# Substitutions in a nanobody designed against RelE

The target is the bacterial addiction module toxin RelE.

Target sequence: MEFIETPTFTRLILELLTDDEYRELQNLLIEDPERGEIIKGGGGIRKVRYALPGRGKSGGIRVIYYLVAKESQILMLLAYPKSRKDNLTDRETAILRSIVKEL

Starting nanobody (VHH), numbered sequentially along the chain: EVQLQESGGGLVQAGGSLRLSCAASGSLSGVSSFGWYRQAPGKQREVVAVIRIDGIARYVDSVKGRFTISRDNAKNTVYLQMNSLKPEDTAVYYCNVLYSGSLFDEEWGKGTLVTVSS

A model of the two together, with the target as the first chain:
């Protein structure tokens, strides 16, 4: 399984997770690539929740990704803390859809 | 909107040091973090370091212990102190801001070239 990161994702994940925490998230997606919920209107993008042990109730993050099952690839699109945002806006969803359509 | 201008790039020998500056002009309203990125010839642009508006700094593994990102709020300037430079650090370095209102709302500087000779 290959992980391909957008520049935006790399920056955001660097702000949010340690390298060990990110490795754990990657292992969860390797175990079950379809773990995340399909986001309506996103053209197949998924949202997965990742809880951060020891960081309290606002320590969880959301990760937006796209599974390219035919190529055994996961495109890592966005990450954000639970406390910042509940759901993507329609504009954000449309941007992500356009990115994955270029695949 | 924020406008960003990098400076401080140049030619330096391996093992040397260089300090990059990123001057931000305009309103910082809504800025959540600053970042330094780099793009080596023939490679994709990659993040190097980020500093949140609250002062928390994070680094990619390849630069940990060698690079320090810092911010002077009075001057609206972000710095990247680069020590123990290696030839693989050769790249155009870009400053960037990310806004808190949208996860895709960001501004870029024009870049400054760093060349590390062996």
């Amino acid at each position: 399984m290959e992980f391909i990161e957008t520049p935006t994702f790399t920056r955001l994940i660097l702000e949010l997770l340690t390298d060990d925490e990110y490795r754990e998230l990657q292992n969860l997606l390797i175990e079950d690539p379809e773990r995340g919920e399909i986001i309506k209107g996103g053209g197949g993008i998924r949202k997965v929740r990742y809880a951060l042990p020891g960081r309290g109730k606002s320590g969880g993050i959301r990760v937006i990704y796209y599974l390219v099952a035919k190529e055994s690839q996961i495109l890592m699109l966005l990450a954000y803390p639970k406390s910042r945002k509940d759901n993507l806006t329609d504009r954000e969803t449309a941007i992500l859809r356009s990115i994955v359509k270029e695949l | 909107e924020v406008q960003l201008q990098e400076s401080g790039g140049g030619l330096v020998q391996a093992g040397g040091s260089l300090r990059l500056s990123c001057a931000a002009s305009g309103s910082l309203s809504g800025v959540s973090s600053f970042g330094w990125y780099r793009q080596a010839p023939g490679k994709q642009r990659e993040v190097v370091a980020v500093i949140r508006i609250d002062g928390i700094a994070r680094y990619v593994d390849s630069v940990k212990g060698r690079f320090t990102i810092s911010r002077d709020n009075a001057k609206n300037t972000v710095y990247l102190q680069m020590n123990s430079l290696k030839p693989e650090d050769t790249a155009v370095y870009y400053c960037n801001v990310l806004y808190s209102g949208s996860l895709f709302d960001e501004e870029w500087g024009k870049g400054t070239l760093v060349t590390v000779s062996s």

All structures and effects on binding described here come from computational prediction rather than laboratory measurement.

## 1. N96E

With N96E in the binder's CDR3, the interface is predicted to bind worse than that of the starting design. The substitution replaces a neutral amide with a longer, negatively charged side chain. Neither sequence can be placed reliably on the target, so no contact explains the difference. The starting design remains the current lead.

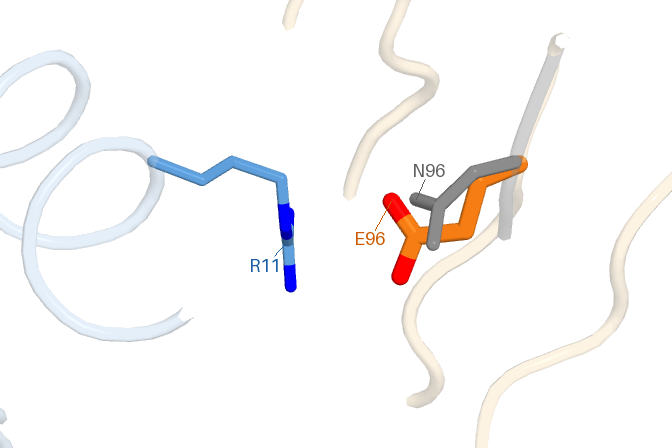
Binder substitution N96E beside target R11, with the old side chain in gray, the new one in orange and the target in blue. These views use one predicted model apiece and draw its polar contacts as dashes; the description keeps to bonds found in a majority of the models.

## 2. S33A and L98F

The variant combining S33A in CDR1 with L98F in CDR3 is expected to associate less readily than the current lead. One change removes a hydroxyl, and the other exchanges a branched side chain for an aromatic ring. The binding geometry stays uncertain, and the two effects cannot be separated. Both are dropped.

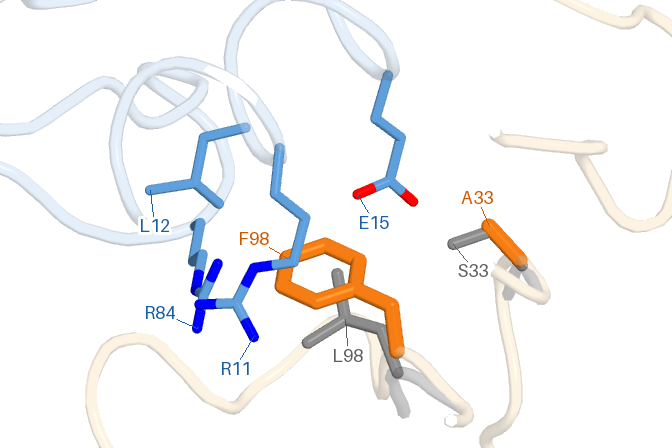
S33A and L98F near target R11, L12, E15 and R84, with the earlier binder superimposed on the variant's pose.

## 3. R58K

The R58K variant, altered in CDR2, is modelled as engaging the target less strongly than the current lead. Lysine keeps the positive charge but offers fewer hydrogen-bond donors than arginine. Without a dependable pose, it is unclear whether that matters, and the binder keeps R58.

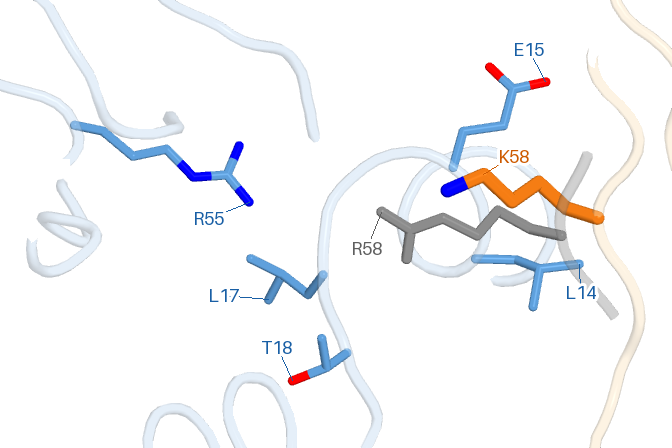
R58K with target L14, E15, L17, T18 and R55.

## 4. S33D

On its own, S33D in CDR1 is predicted to be affinity-reducing. Aspartate puts a negative charge in place of a small, neutral hydroxyl. Once more the complex is too poorly defined to suggest a cause, and the current lead is unchanged.

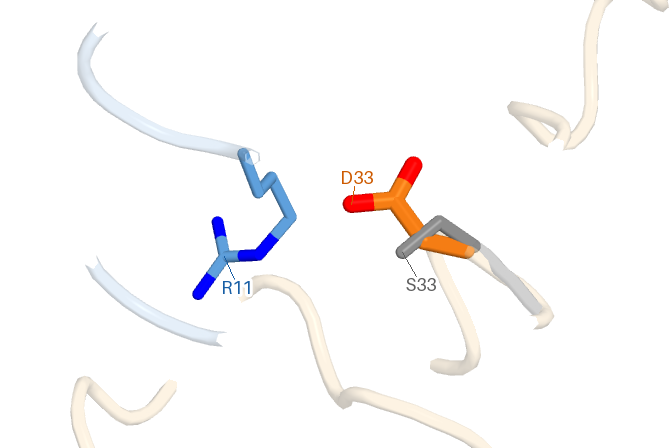
S33D near target R11, with the earlier binder superimposed on the variant's pose.

## 5. S100W and L103P

Together, S100W and L103P in CDR3 give a predicted affinity gain, and a defined pose emerges. Binder W100 rests against target L12, E15, L16, Y80, P81 and R84, while binder P103 sits on L78 in a target strand.

The broad indole ring can cover nonpolar surface spanning helix, strand and loop, which is far beyond the reach of serine. Proline restricts the backbone and may hold CDR3 in a suitable shape. Both explanations are plausible, but neither substitution is tested alone. The double variant becomes the current lead.

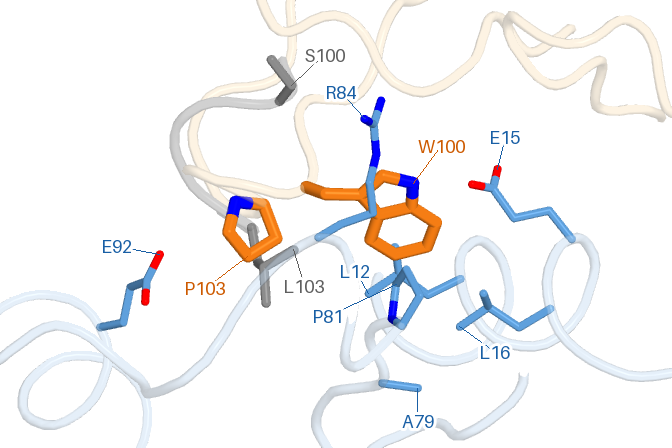
S100W and L103P among target L12, E15, L16, A79, P81, R84 and E92.

## 6. G35P and V50T

With G35P in CDR1 and V50T in CDR2, the interface is predicted to bind far worse. In the current lead, binder G35 only grazes target R11, and binder V50 lies against R11, L14 and E15 on the same target helix. The variant has no well-defined placement.

Proline removes a backbone hydrogen-bond donor and may distort the binder at position 35. Threonine resembles valine in shape but brings a hydroxyl into a packing contact. Either could be responsible, and both are rejected.

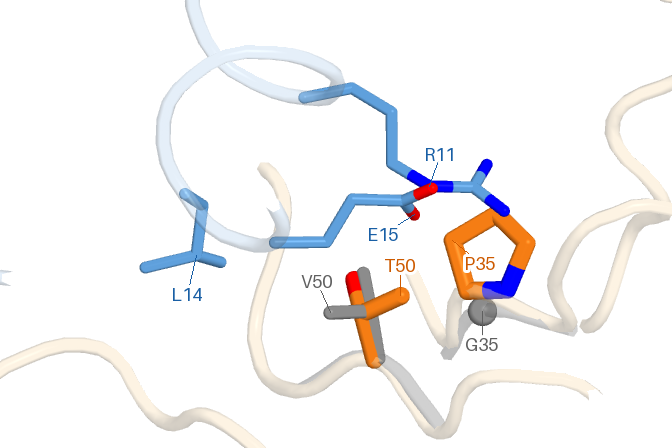
G35P and V50T near target R11, L14 and E15, with the variant superimposed on the earlier design's pose.

## 7. E106M

The variant carrying E106M in CDR3 is expected to associate less readily than the current lead. Binder E106 makes only marginal contact with target T8, whereas M106 packs against target R11.

The interface also shifts elsewhere. Binder S32 gains a hydrogen bond to target E15, binder R58 gains one to the target's L14 backbone, and binder V47 reaches target T10. R58 also moves away from the like-charged target R55. However, binder W100 loses target L12 and binder V50 loses target E15. The lost packing may outweigh the gains, and the substitution is not adopted here.

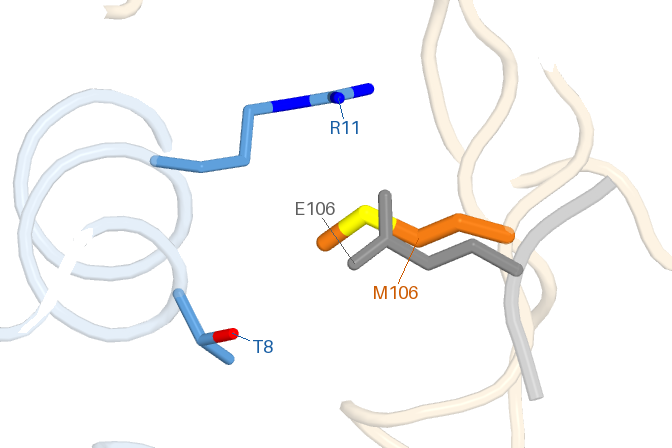
E106M beside target T8 and R11.

## 8. F34Y

The F34Y variant, altered in CDR1, is modelled as engaging the target about as strongly as the current lead. Phenylalanine and tyrosine both merely brush target R11, so the added hydroxyl appears to offer the interface little. A new hydrogen bond from binder R58 to the target's L17 backbone brings no clear benefit. The binder keeps F34.

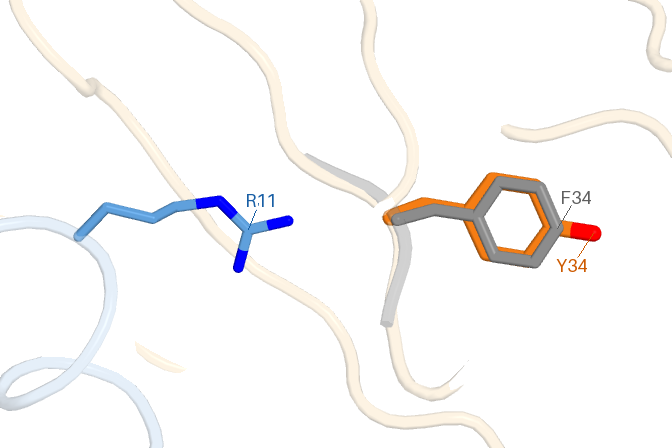
F34Y beside target R11.

## 9. Y59T

Y59T in CDR2 is predicted to be roughly affinity-neutral. Both residues have only a glancing contact with target L14, which may explain why the ring is dispensable. Binder R52 and R58 gain hydrogen bonds to the backbone of target E15 and L17, respectively, while binder K64 loses its salt bridge with target D19. The current lead stands.

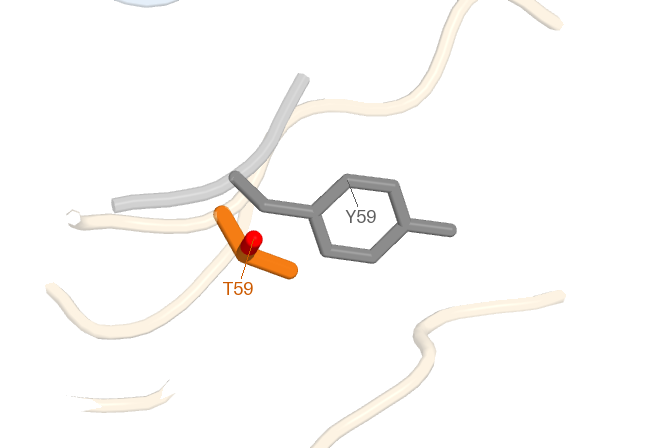
Y59T, with no target residue near enough to be drawn.

## 10. P103I and F104I

The CDR3 pair P103I and F104I gives a large predicted affinity loss. In the current lead, both binder residues touch target L78, and F104 also lies against E92, I95 and L96 in the target's C-terminal helix. After the change, the binder can no longer be positioned with confidence.

Both replacements are hydrophobic, so nonpolar character alone seems insufficient. Losing the proline may loosen the loop, or isoleucine's branch close to the backbone may fit poorly. The trial does not distinguish these possibilities, and neither change is kept.

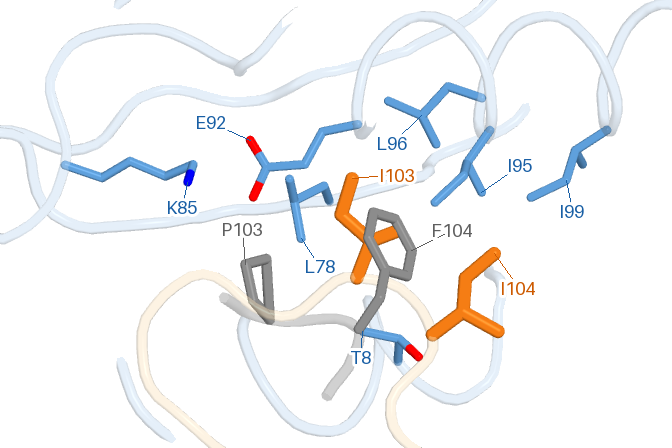
P103I and F104I with target T8, L78, K85, E92, I95, L96 and I99.

## 11. F104L

With F104L in CDR3, the interface is predicted to bind better. Binder L104 meets the same target residues as the phenylalanine: L78, E92, I95 and L96. Its neighbor P103 now also packs against target L12 and K85, and binder S32 forms a hydrogen bond to target R84. The salt bridge between binder K64 and target D19 is lost.

The smaller leucine probably lets the loop settle more closely while still covering the nonpolar patch. This variant becomes the current lead.

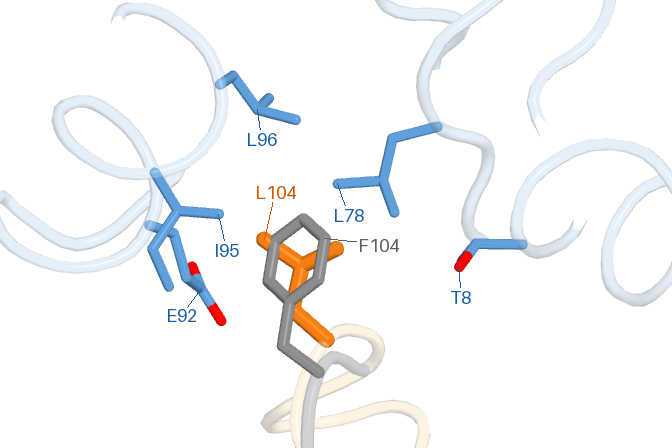
F104L among target T8, L78, E92, I95 and L96.

## 12. L98P

The variant carrying L98P in CDR3 is expected to associate far less readily than the current lead. Binder L98 packs against target R11 and L12, whereas P98 touches E15 instead. Target R11 also loses its hydrogen bond with binder S33 and its packing with binder V50. The bond from binder S32 to target R84 disappears, although binder R58 reaches target T18.

Proline's shorter reach and constrained backbone appear to disturb the contacts around target R11. L98 is retained.

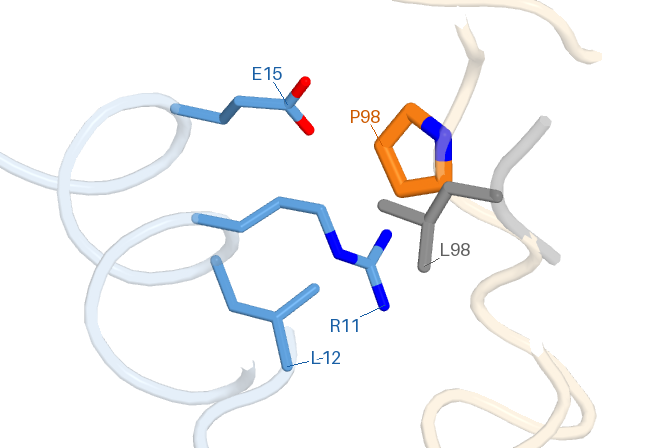
L98P beside target R11, L12 and E15.

## 13. E106M

The E106M variant, now built on the binder containing L104, is modelled as engaging the target more strongly than the current lead. As in trial 7, a faint contact with target T8 gives way to packing against target R11. This time, no contacts are lost elsewhere.

Methionine's flexible, nonpolar side chain can lie along the hydrocarbon portion of arginine. The backgrounds of the two trials differ only at binder position 104, suggesting that leucine there allows M106 to fit without disturbing other packing. The variant becomes the current lead.

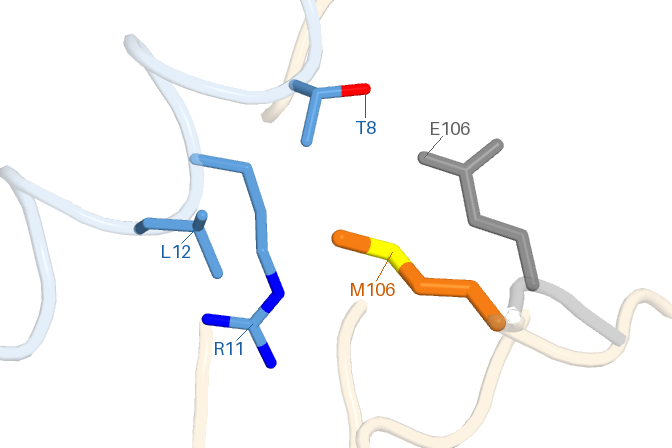
E106M with target T8, R11 and L12.

## 14. L104R

L104R in CDR3 is predicted to be strongly affinity-reducing. Binder L104 rests on target L78, E92 and I95 in the current lead, but the arginine variant yields no trustworthy pose. Although E92 offers an opposite charge, target R91 is also nearby, and a long, charged side chain probably suits the nonpolar L78 and I95 poorly. The binder keeps L104.

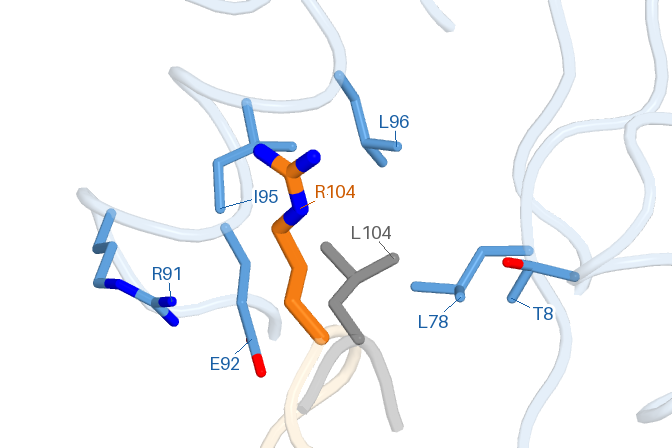
L104R near target T8, L78, R91, E92, I95 and L96, with the variant superimposed on the earlier design's pose.

## 15. F34Y and G35T

Combining F34Y and G35T in CDR1 gives a large predicted affinity loss. Binder position 34 still only skims target R11, while T35 packs against it and forms a hydrogen bond that glycine lacked. Binder N96 and S102 gain hydrogen bonds to target R11 and E92, respectively, and binder Y37 reaches target P7.

Against these additions, binder V47 loses target L14, V50 loses target R11, and L98 loses target L12. F34Y alone is neutral on an earlier lead, so the likelier cause is that T35 crowds R11 and displaces this packing, though G35T is not tested alone. Both substitutions are discarded.

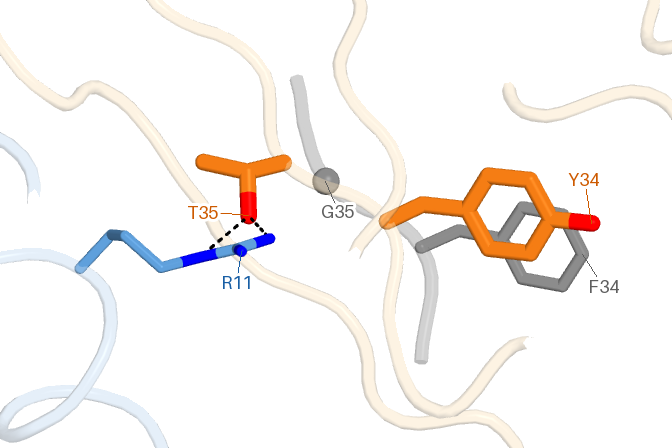
F34Y and G35T beside target R11.

## 16. S33Q and G101Y

With S33Q in CDR1 and G101Y in CDR3, the interface is predicted to bind far worse. In the current lead, binder S33 forms hydrogen bonds to target R11 and E15, and the backbone of binder G101 forms one to target K85. The variant's position on the target is unresolved.

Glutamine may be too long to reproduce serine's bonds, and tyrosine may crowd the loop or disfavor a conformation open to glycine. Their separate effects are unknown, and neither is carried forward.

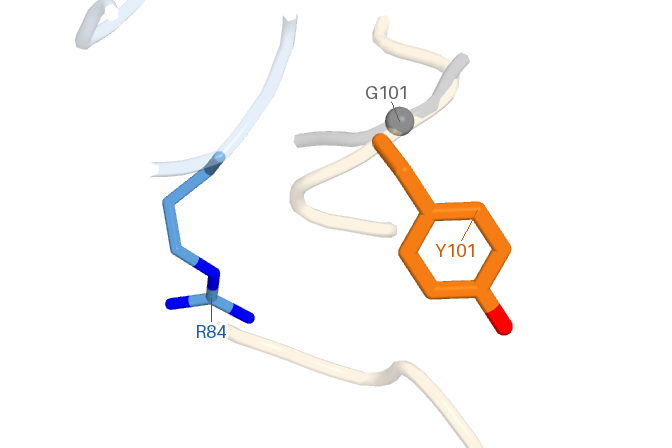
G101Y near target R84, with the variant superimposed on the earlier design's pose.

## The resulting design

The best design is the lead from trial 13, carrying S100W, L103P, F104L and E106M, all in CDR3. It is predicted to bind far better than the starting design, with moderate confidence in the modelled interface.

Its sequence is: EVQLQESGGGLVQAGGSLRLSCAASGSLSGVSSFGWYRQAPGKQREVVAVIRIDGIARYVDSVKGRFTISRDNAKNTVYLQMNSLKPEDTAVYYCNVLYWGSPLDMEWGKGTLVTVSS

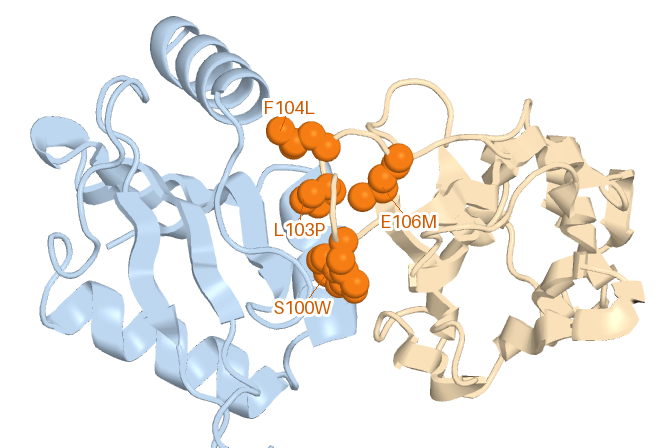
The whole complex, with the target in pale blue, the binder in pale orange and side chains that differ from the start as orange spheres.

## What the predictions favor against RelE

The predictions favor a closely fitting, largely nonpolar CDR3. A large aromatic residue, binder W100, covers the surface around target L12, L16, Y80 and P81, with P103 against target L12, L78 and K85. At binder position 104, leucine suits target L78 and I95 better than phenylalanine, and far better than arginine.

The target helix bearing R11, L14 and E15 takes packing from binder Y37, V47, V50 and L98. M106 adds to this, but is favored only alongside L104. Small binder residues supply hydrogen bonds: S33 to target R11 and E15, S32 to target R84, and the G101 backbone to target K85. Binder D105 forms a salt bridge with target R91.

The computed results argue against proline at binder position 98 and charge at 104. They also suggest keeping positions 33, 35 and 101 small, although that evidence comes mostly from paired substitutions. Above all, they disfavor changes that add hydrogen bonds at the expense of packing around target R11, L12 and L14.